# Mutating a minibinder against an importin N-terminal domain

The target was an importin N-terminal domain-containing protein from rosids.

Target sequence: MEWNPETLGNLSQCFFHTLSPAPEPRRAAEKSLADAADTPNYGLVVLRLVAEHTVDDQIRHAAAVNFKNHLRYRWSPSSDSNSGTTLAPVLDPEKEQIKALIVTRILSSSTPRIQSQLSEALAVIGKHNFPKLCPLYCLNSSPNSE

Starting binder: SAIEKLEKLLERFKSRVGISQEDVERIIRLFREGGEYSKRLMRAIIQFLFPEEAEDEWEELMELIEKEEKQ

A model of the two together, with the target as the first chain:
């Protein structure tokens, strides 16, 4: 997936429809986003949309929620024995780029509710990628936590 | 002096962790705001930036922050 005006427009429209009180356009948009999420670099494109000041704040917030959930389900997918049914994982090159950008995106966010969603995404990355010696997790949990 | 230790840690490692001087100033602002949300966010960011190389310094900084908050 590439960042260009067509992709920006298509994703923005999908995120706008996820805010619809009507279930049909909302569910159709959610399906389209779920299908798009199987495309490489989806997370990077959505993260860039969140920072795009030409996009309405409601749409950027919906994108931030989607980005956080995208990482939650695909950053470190369960090694569950349910063979044949898996979400496409975030690939290692994309993970490295997200890790390089996420702090700057959090710090440059002027909208508290967007910043909050991106900080939840940071917590998802930290929970799965850092050694269990991470001080914040040790301070808030049992020393023997998995 | 927790803010002084934070400033020294960030200045020493900013180029290695890929953050700008503007980002350093924003982290320091989070520390100075002192709200529970800002403190948790600052702690998560610091942990993310310095997971292994600064573990002892990070623990010392967190202890100093807690000590100063209770004074």
């Amino acid at each position: 997936m590439e960042w260009n005006p067509e992709t920006l427009g298509n994703l923005s429209q999908c995120f706008f429809h996820t805010l619809s009180p009507a279930p049909e356009p909302r569910r159709a948009a959610e399906k389209s986003l779920a299908d798009a999420a199987d495309t490489p670099n989806y997370g990077l494109v959505v993260l860039r949309l969140v920072a795009e000041h030409t996009v309405d704040d409601q749409i950027r917030h919906a994108a931030a929620v989607n980005f956080k959930n995208h990482l939650r389900y695909r950053w470190s997918p369960s090694s569950d024995s349910n063979s044949g049914t898996t979400l496409a994982p975030v690939l290692d090159p994309e993970k490295e780029q997200i890790k390089a950008l996420i702090v700057t995106r959090i710090l440059s966010s002027s909208t508290p509710r967007i910043q909050s969603q991106l900080s939840e995404a940071l917590a998802v990355i930290g929970k799965h990628n850092f050694p269990k010696l991470c001080p914040l997790y040790c301070l808030n949990s049992s020393p023997n936590s998995e | 002096s927790a803010i002084e230790k934070l400033e020294k840690l960030l200045e020493r490692f900013k180029s290695r962790v890929g953050i700008s001087q503007e980002d350093v100033e924003r982290i320091i602002r989070l520390f100075r705001e002192g709200g529970e949300y800002s403190k948790r966010l600052m702690r998560a960011i610091i942990q993310f930036l310095f997971p292994e190389e600064a573990e002892d310094e990070w623990e010392e900084l967190m202890e100093l922050i807690e000590k100063e908050e209770k004074q």

All structures and binding outcomes here were predicted by computation, not measured.

## 1. Position 48

With asparagine in place of the binder's Phe48, the mutant scored far below its parent, the starting design. In binder helix 3, the ring had rested against the target's Lys99, Ile102, Val103, Leu122, Ile125 and Phe130. The mutant could not be placed reliably, probably because a small polar amide cannot fill this largely hydrophobic pocket.

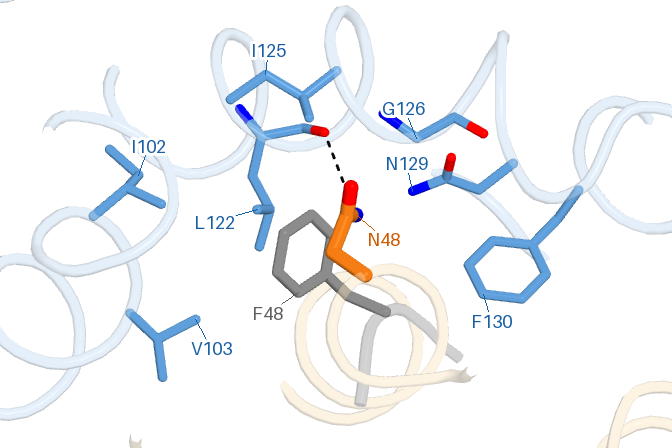
Asparagine (orange) in place of Phe48 (gray), with target residues including Ile102, Leu122 and Phe130 in blue. Each close-up shows one of several predicted models, with close polar atoms joined by dashes; the text counts only contacts that most of the models share.

## 2. Positions 23 and 48

Glutamate in place of Asp23, together with leucine in place of Phe48, scored far below the parent. Asp23, in helix 2, had hydrogen-bonded to target Thr104 and touched target Leu107. No dependable binding mode emerged. The longer acid may have missed that bond, or leucine may have underfilled the pocket.

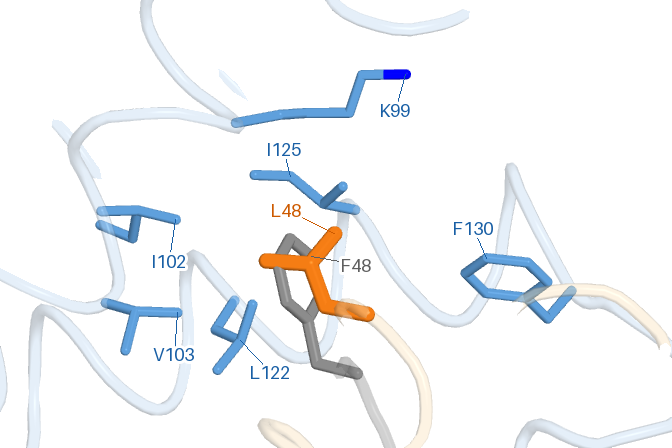
Leucine in place of Phe48, near target Val103, Leu122 and Phe130.

## 3. Positions 41 and 48

This mutant carried arginine in place of Leu41 and glutamate in place of Phe48, and scored far below the parent. Leu41, in helix 3, had lain against target Ile106 and Gln115. Both mutations put charges at packed positions, where shedding water is costly, which may explain why no clear complex was predicted.

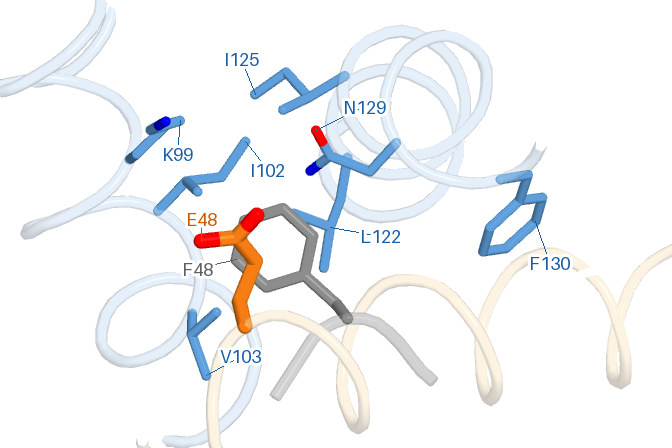
Glutamate in place of Phe48, near target Ile102, Ile125 and Phe130.

## 4. Positions 9 and 51

Phenylalanine in place of Leu9 and alanine in place of Pro51 gave a mutant that scored above the parent and replaced it. Position 9, in helix 1, had no lasting target contact before or after. Ala51 kept the proline's contact with target Phe130, the binder shifted, and its Glu52 also reached that ring. A more flexible loop might have allowed this, but neither mutation was tested alone.

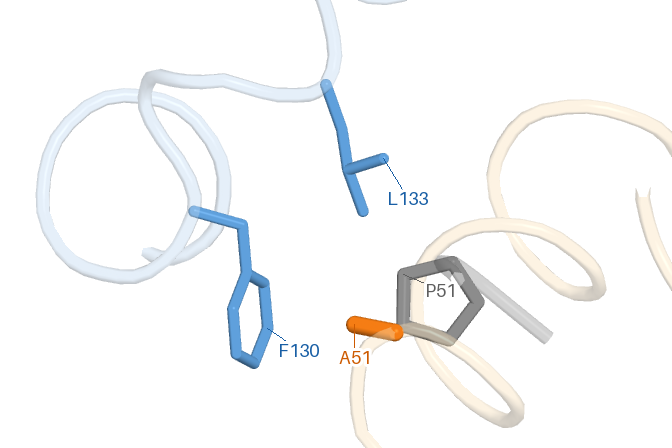
Alanine in place of Pro51, beside target Phe130 and Leu133.

## 5. Positions 23 and 41

With tyrosine in place of Asp23 and alanine in place of Leu41, the design scored far below the new parent. Its position on the target became uncertain. Tyrosine may have been too bulky to reproduce the bond to target Thr104, and alanine too short to reach target Ile106 and Gln115.

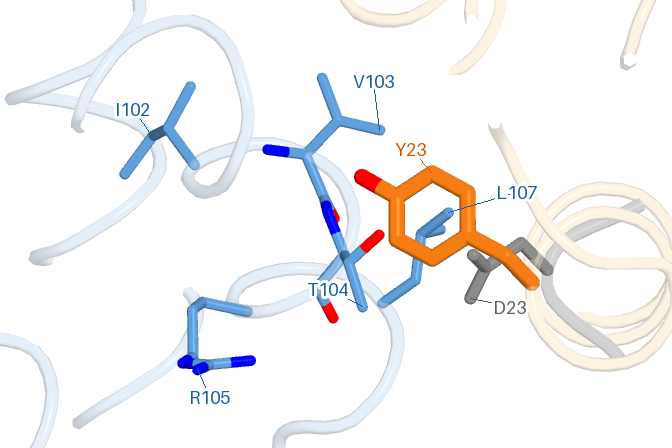
Tyrosine in place of Asp23, overlaid on the parent's pose near target Thr104 and Leu107.

## 6. Positions 41 and 43

The mutant with valine in place of Leu41 and methionine in place of Arg43 scored far below the parent. No convincing arrangement was found. Arg43, in helix 3, had only grazed target Tyr137, so shortening the better-packed Leu41 seemed the likelier cause.

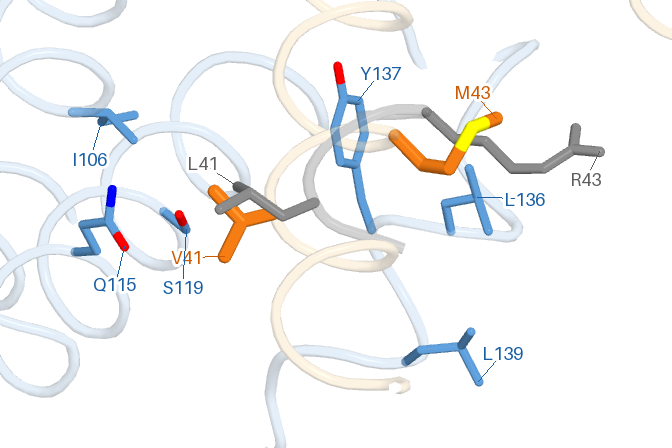
Valine in place of Leu41 and methionine in place of Arg43, near target Ile106, Gln115 and Tyr137.

## 7. Position 26

Methionine in place of Arg26 scored below the parent. From helix 2, the arginine had lain along target Leu107 and Ser108 and hydrogen-bonded to the Leu107 backbone. Methionine cannot donate such a bond and merely brushed Leu107. Binder Met42 gained contact with Leu107, but Leu41 lost target Ile106. This site appeared to favor a long polar side chain.

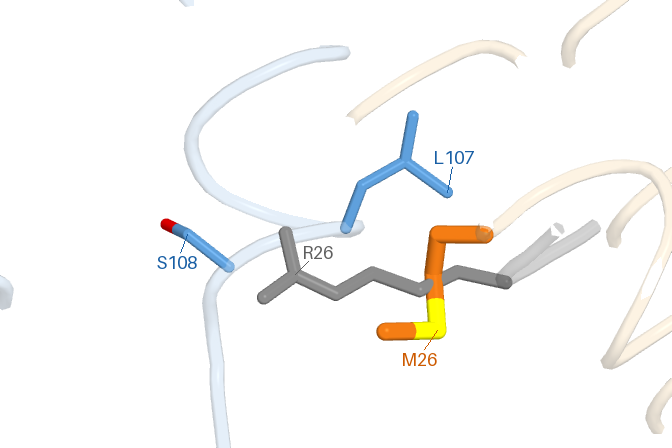
Methionine in place of Arg26, beside target Leu107 and Ser108.

## 8. Positions 43 and 44

Two valines, in place of Arg43 and Ala44, scored far below the parent. Position 43 still only skimmed target Tyr137. Ala44 had lightly touched target Leu122 and Leu136, whereas Val44 packed against Leu122, and binder Arg40 gained a hydrogen bond to the backbone of target Cys138. These gains did not explain the result; valine, which branches next to the backbone, may have suited helix 3 poorly.

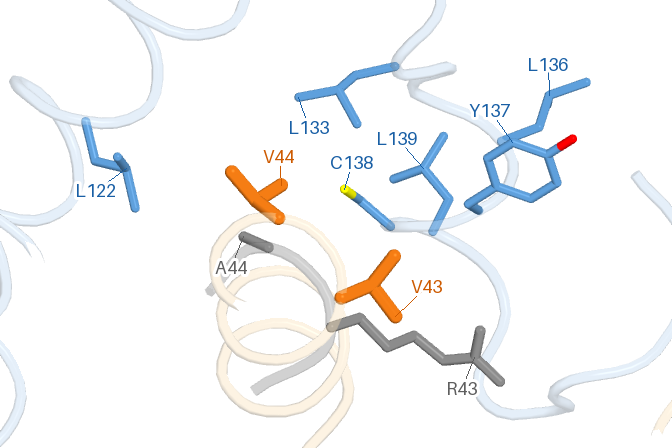
Valines in place of Arg43 and Ala44, near target Leu122, Leu136 and Tyr137.

## 9. Positions 43 and 57

A mutant with methionine in place of Arg43 and tyrosine in place of Glu57 scored about level with the parent, which was retained. Position 43 lost its faint contact with target Tyr137, position 57 in helix 4 stayed off the interface, and binder Arg40 met target Leu139. This tolerance pointed further toward Val41 as the problem in mutant 6.

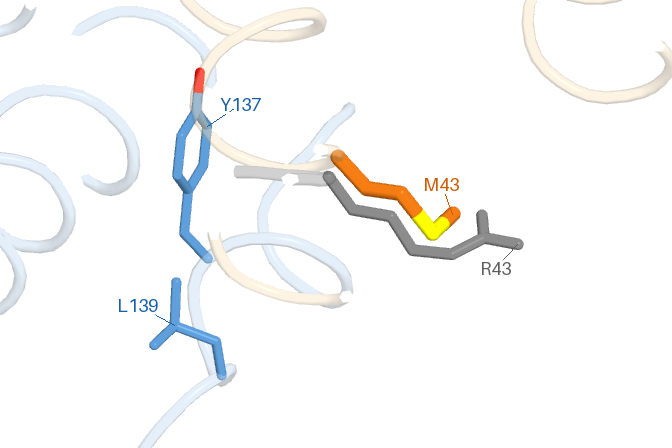
Methionine in place of Arg43, near target Tyr137 and Leu139.

## 10. Position 49

With phenylalanine in place of Leu49, the mutant scored far below the parent. The leucine, in helix 3, had nestled against target Val103, but the mutant had no well-defined placement. Although equally nonpolar in character, the rigid ring was probably too large here.

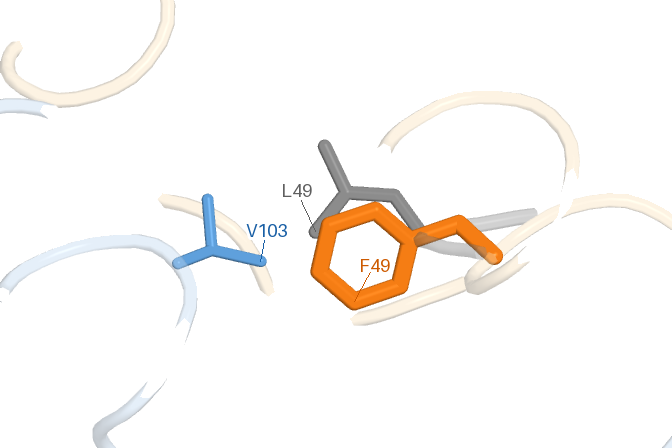
Phenylalanine in place of Leu49, beside target Val103.

## 11. Position 45

Threonine in place of Ile45 scored far below the parent. From helix 3, isoleucine had covered target Val103 and Leu107. Threonine is shorter and brings a hydroxyl to that greasy surface, which plausibly explains why the modelled complex became unreliable.

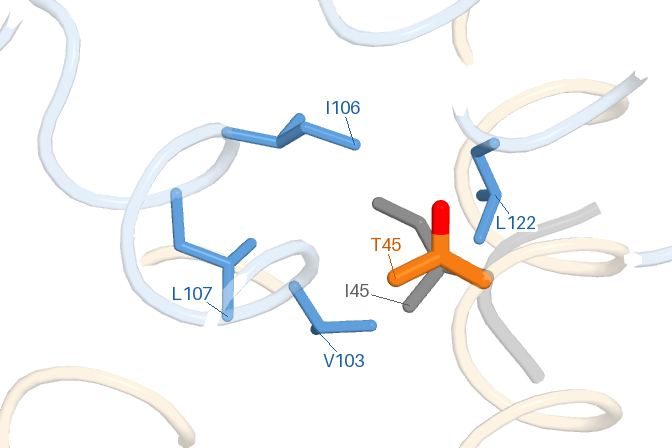
Threonine in place of Ile45, near target Val103, Ile106 and Leu107.

## 12. Position 27

The mutant carrying methionine in place of Ile27 scored above the parent and became the next parent. Both side chains, in helix 2, lay against target Leu107, so the contacts alone did not explain the gain. The flexible, unbranched methionine may have fitted that leucine more comfortably.

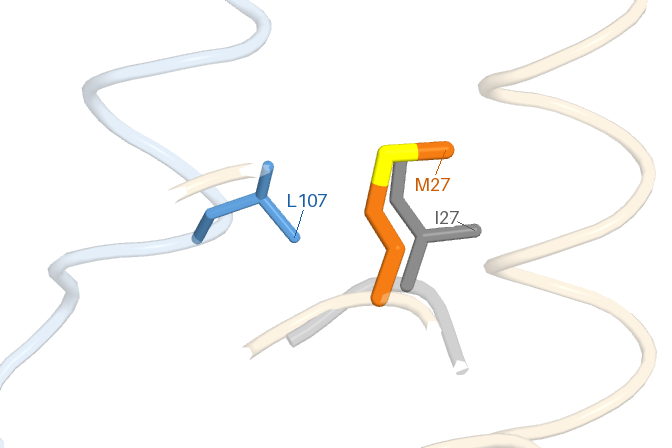
Methionine in place of Ile27, beside target Leu107.

## 13. Position 41

On its own, valine in place of Leu41 scored far below the parent. Leucine had packed against target Gln115, while valine met target Ser119 instead. Binder Ile45 picked up target Ile106, but Gln47 lost target Leu136. Leucine's reach and shape probably helped seat helix 3, consistent with the earlier mutants at this position.

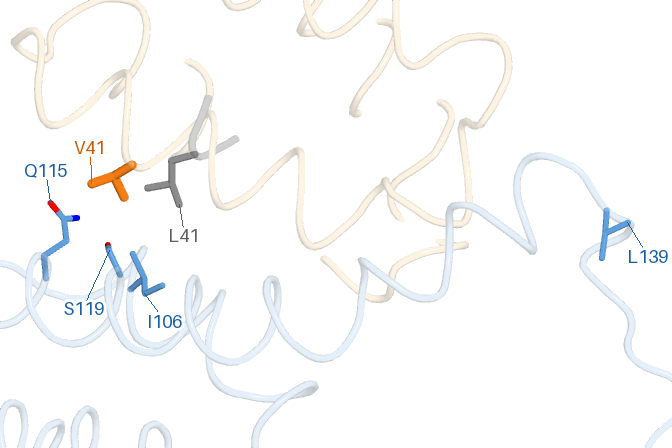
Valine in place of Leu41, near target Gln115 and Ser119.

## 14. Position 47

With arginine in place of Gln47, the design scored below the parent. Both residues leaned from helix 3 onto target Leu136, leaving no obvious explanation in the contacts. A positive charge may have been less welcome than a neutral amide beside that leucine.

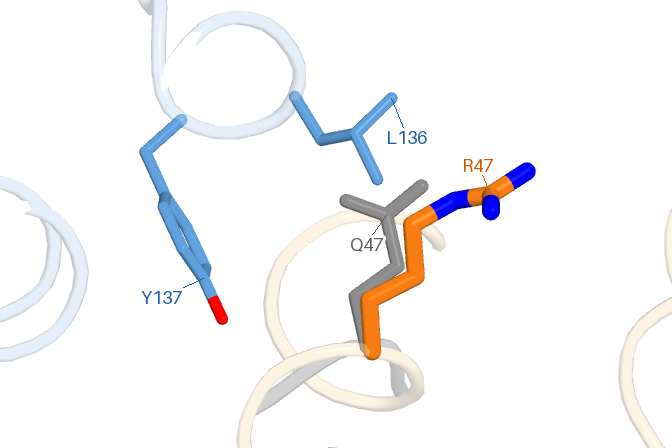
Arginine in place of Gln47, near target Leu136 and Tyr137.

## 15. Positions 46 and 58

Leucine in place of Ile46, combined with histidine in place of Trp58, scored below the parent. Neither position, in helices 3 and 4 respectively, held a target contact before or after. Either mutation might have disturbed the binder's own packing.

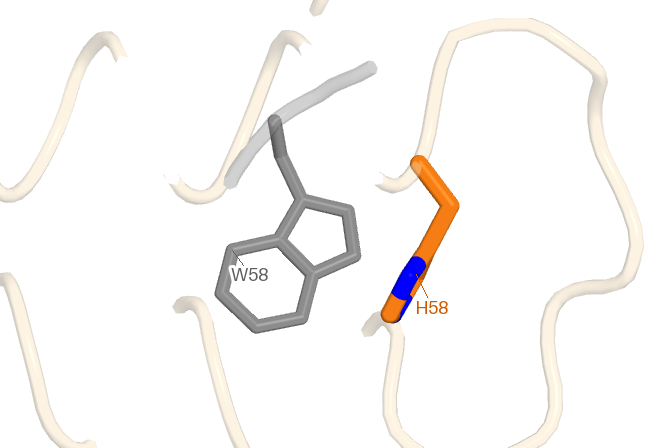
Histidine in place of Trp58, with the parent overlaid on the mutant's pose and no target residue close by.

## 16. Position 62

Arginine in place of Met62 gave a mutant that scored below the parent. Neither side chain engaged the target from this site in helix 4. Any effect was presumably indirect, perhaps from a charge replacing a nonpolar group that supported the fold.

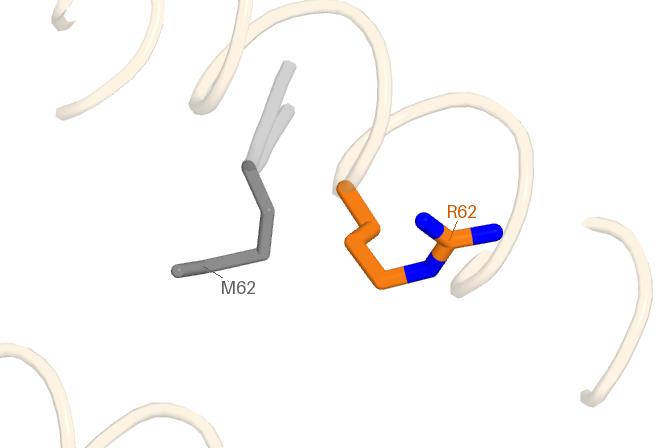
Arginine in place of Met62, with no target residue near enough to draw.

## 17. Position 44

With threonine in place of Ala44, the mutant scored far below the parent. Threonine kept alanine's contact with target Tyr137 and added a hydrogen bond to the backbone of target Leu136. Like the valine in mutant 8, however, it is larger and branches next to the backbone, so crowding or helix strain may have outweighed the new bond.

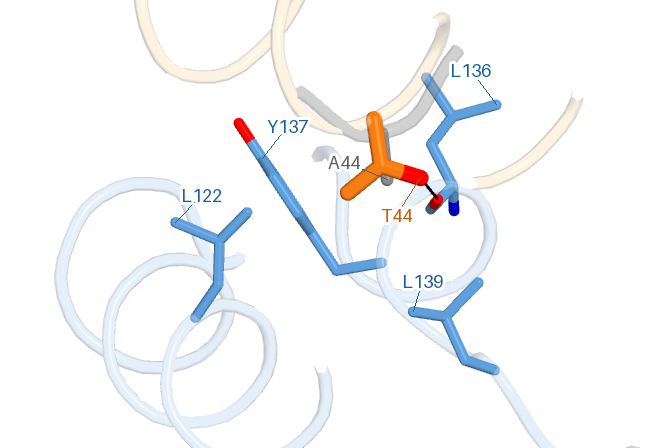
Threonine in place of Ala44, near target Leu122, Leu136 and Tyr137.

## 18. Positions 41 and 47

Combining valine in place of Leu41 with arginine in place of Gln47 gave a design that scored far below the parent. Position 41 again traded target Gln115 for Ser119. Arg47 left target Leu136 and only brushed Leu133 and Tyr137, while binder Tyr37 reached target Ser116. Each mutation had been unfavorable alone, and pairing them brought no rescue.

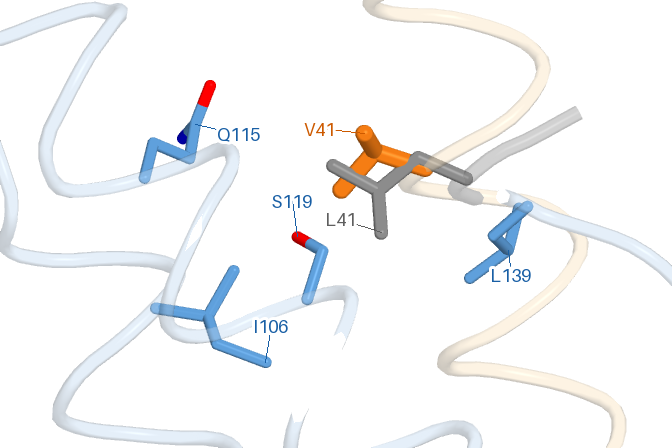
Valine in place of Leu41, near target Ile106, Gln115 and Ser119.

## What the predictions favor

Mutant 12 was the best design and scored far above the start, with a confidently predicted interface. It carried phenylalanine in place of Leu9, methionine in place of Ile27 and alanine in place of Pro51.

Final binder: SAIEKLEKFLERFKSRVGISQEDVERMIRLFREGGEYSKRLMRAIIQFLFAEEAEDEWEELMELIEKEEKQ

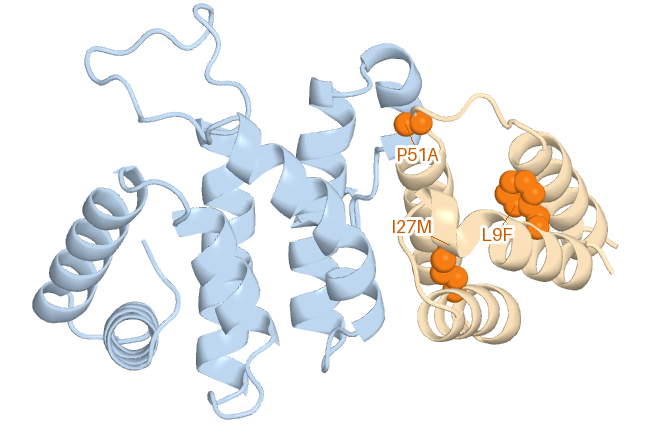
The final complex, with the target pale blue, the binder pale orange and the mutated side chains as orange spheres.

The predictions favored a closely fitted hydrophobic face on binder helix 3. Phe48 filled the pocket around target Ile102, Val103, Leu122, Ile125 and Phe130, and in the final model its backbone hydrogen-bonded to target Tyr137. Around it, the preferred residues were medium aliphatic Leu41, Ile45 and Leu49, small Ala44 and neutral Gln47.

In binder helix 2, they favored methionine at 27 against target Leu107, flanked by polar residues: Arg26 along target Leu107 and Ser108, and Asp23 bonded to target Thr104, although Asp23 was never mutated alone. The binder's loop residues Ala51 and Glu52 rested on target Phe130.

The models argued against smaller or polar residues at binder positions 41, 45 and 48, branching at 44, a ring at 49, and arginine at 47. Extra contacts did not guarantee better predicted binding, and mutations away from the interface could still weaken it.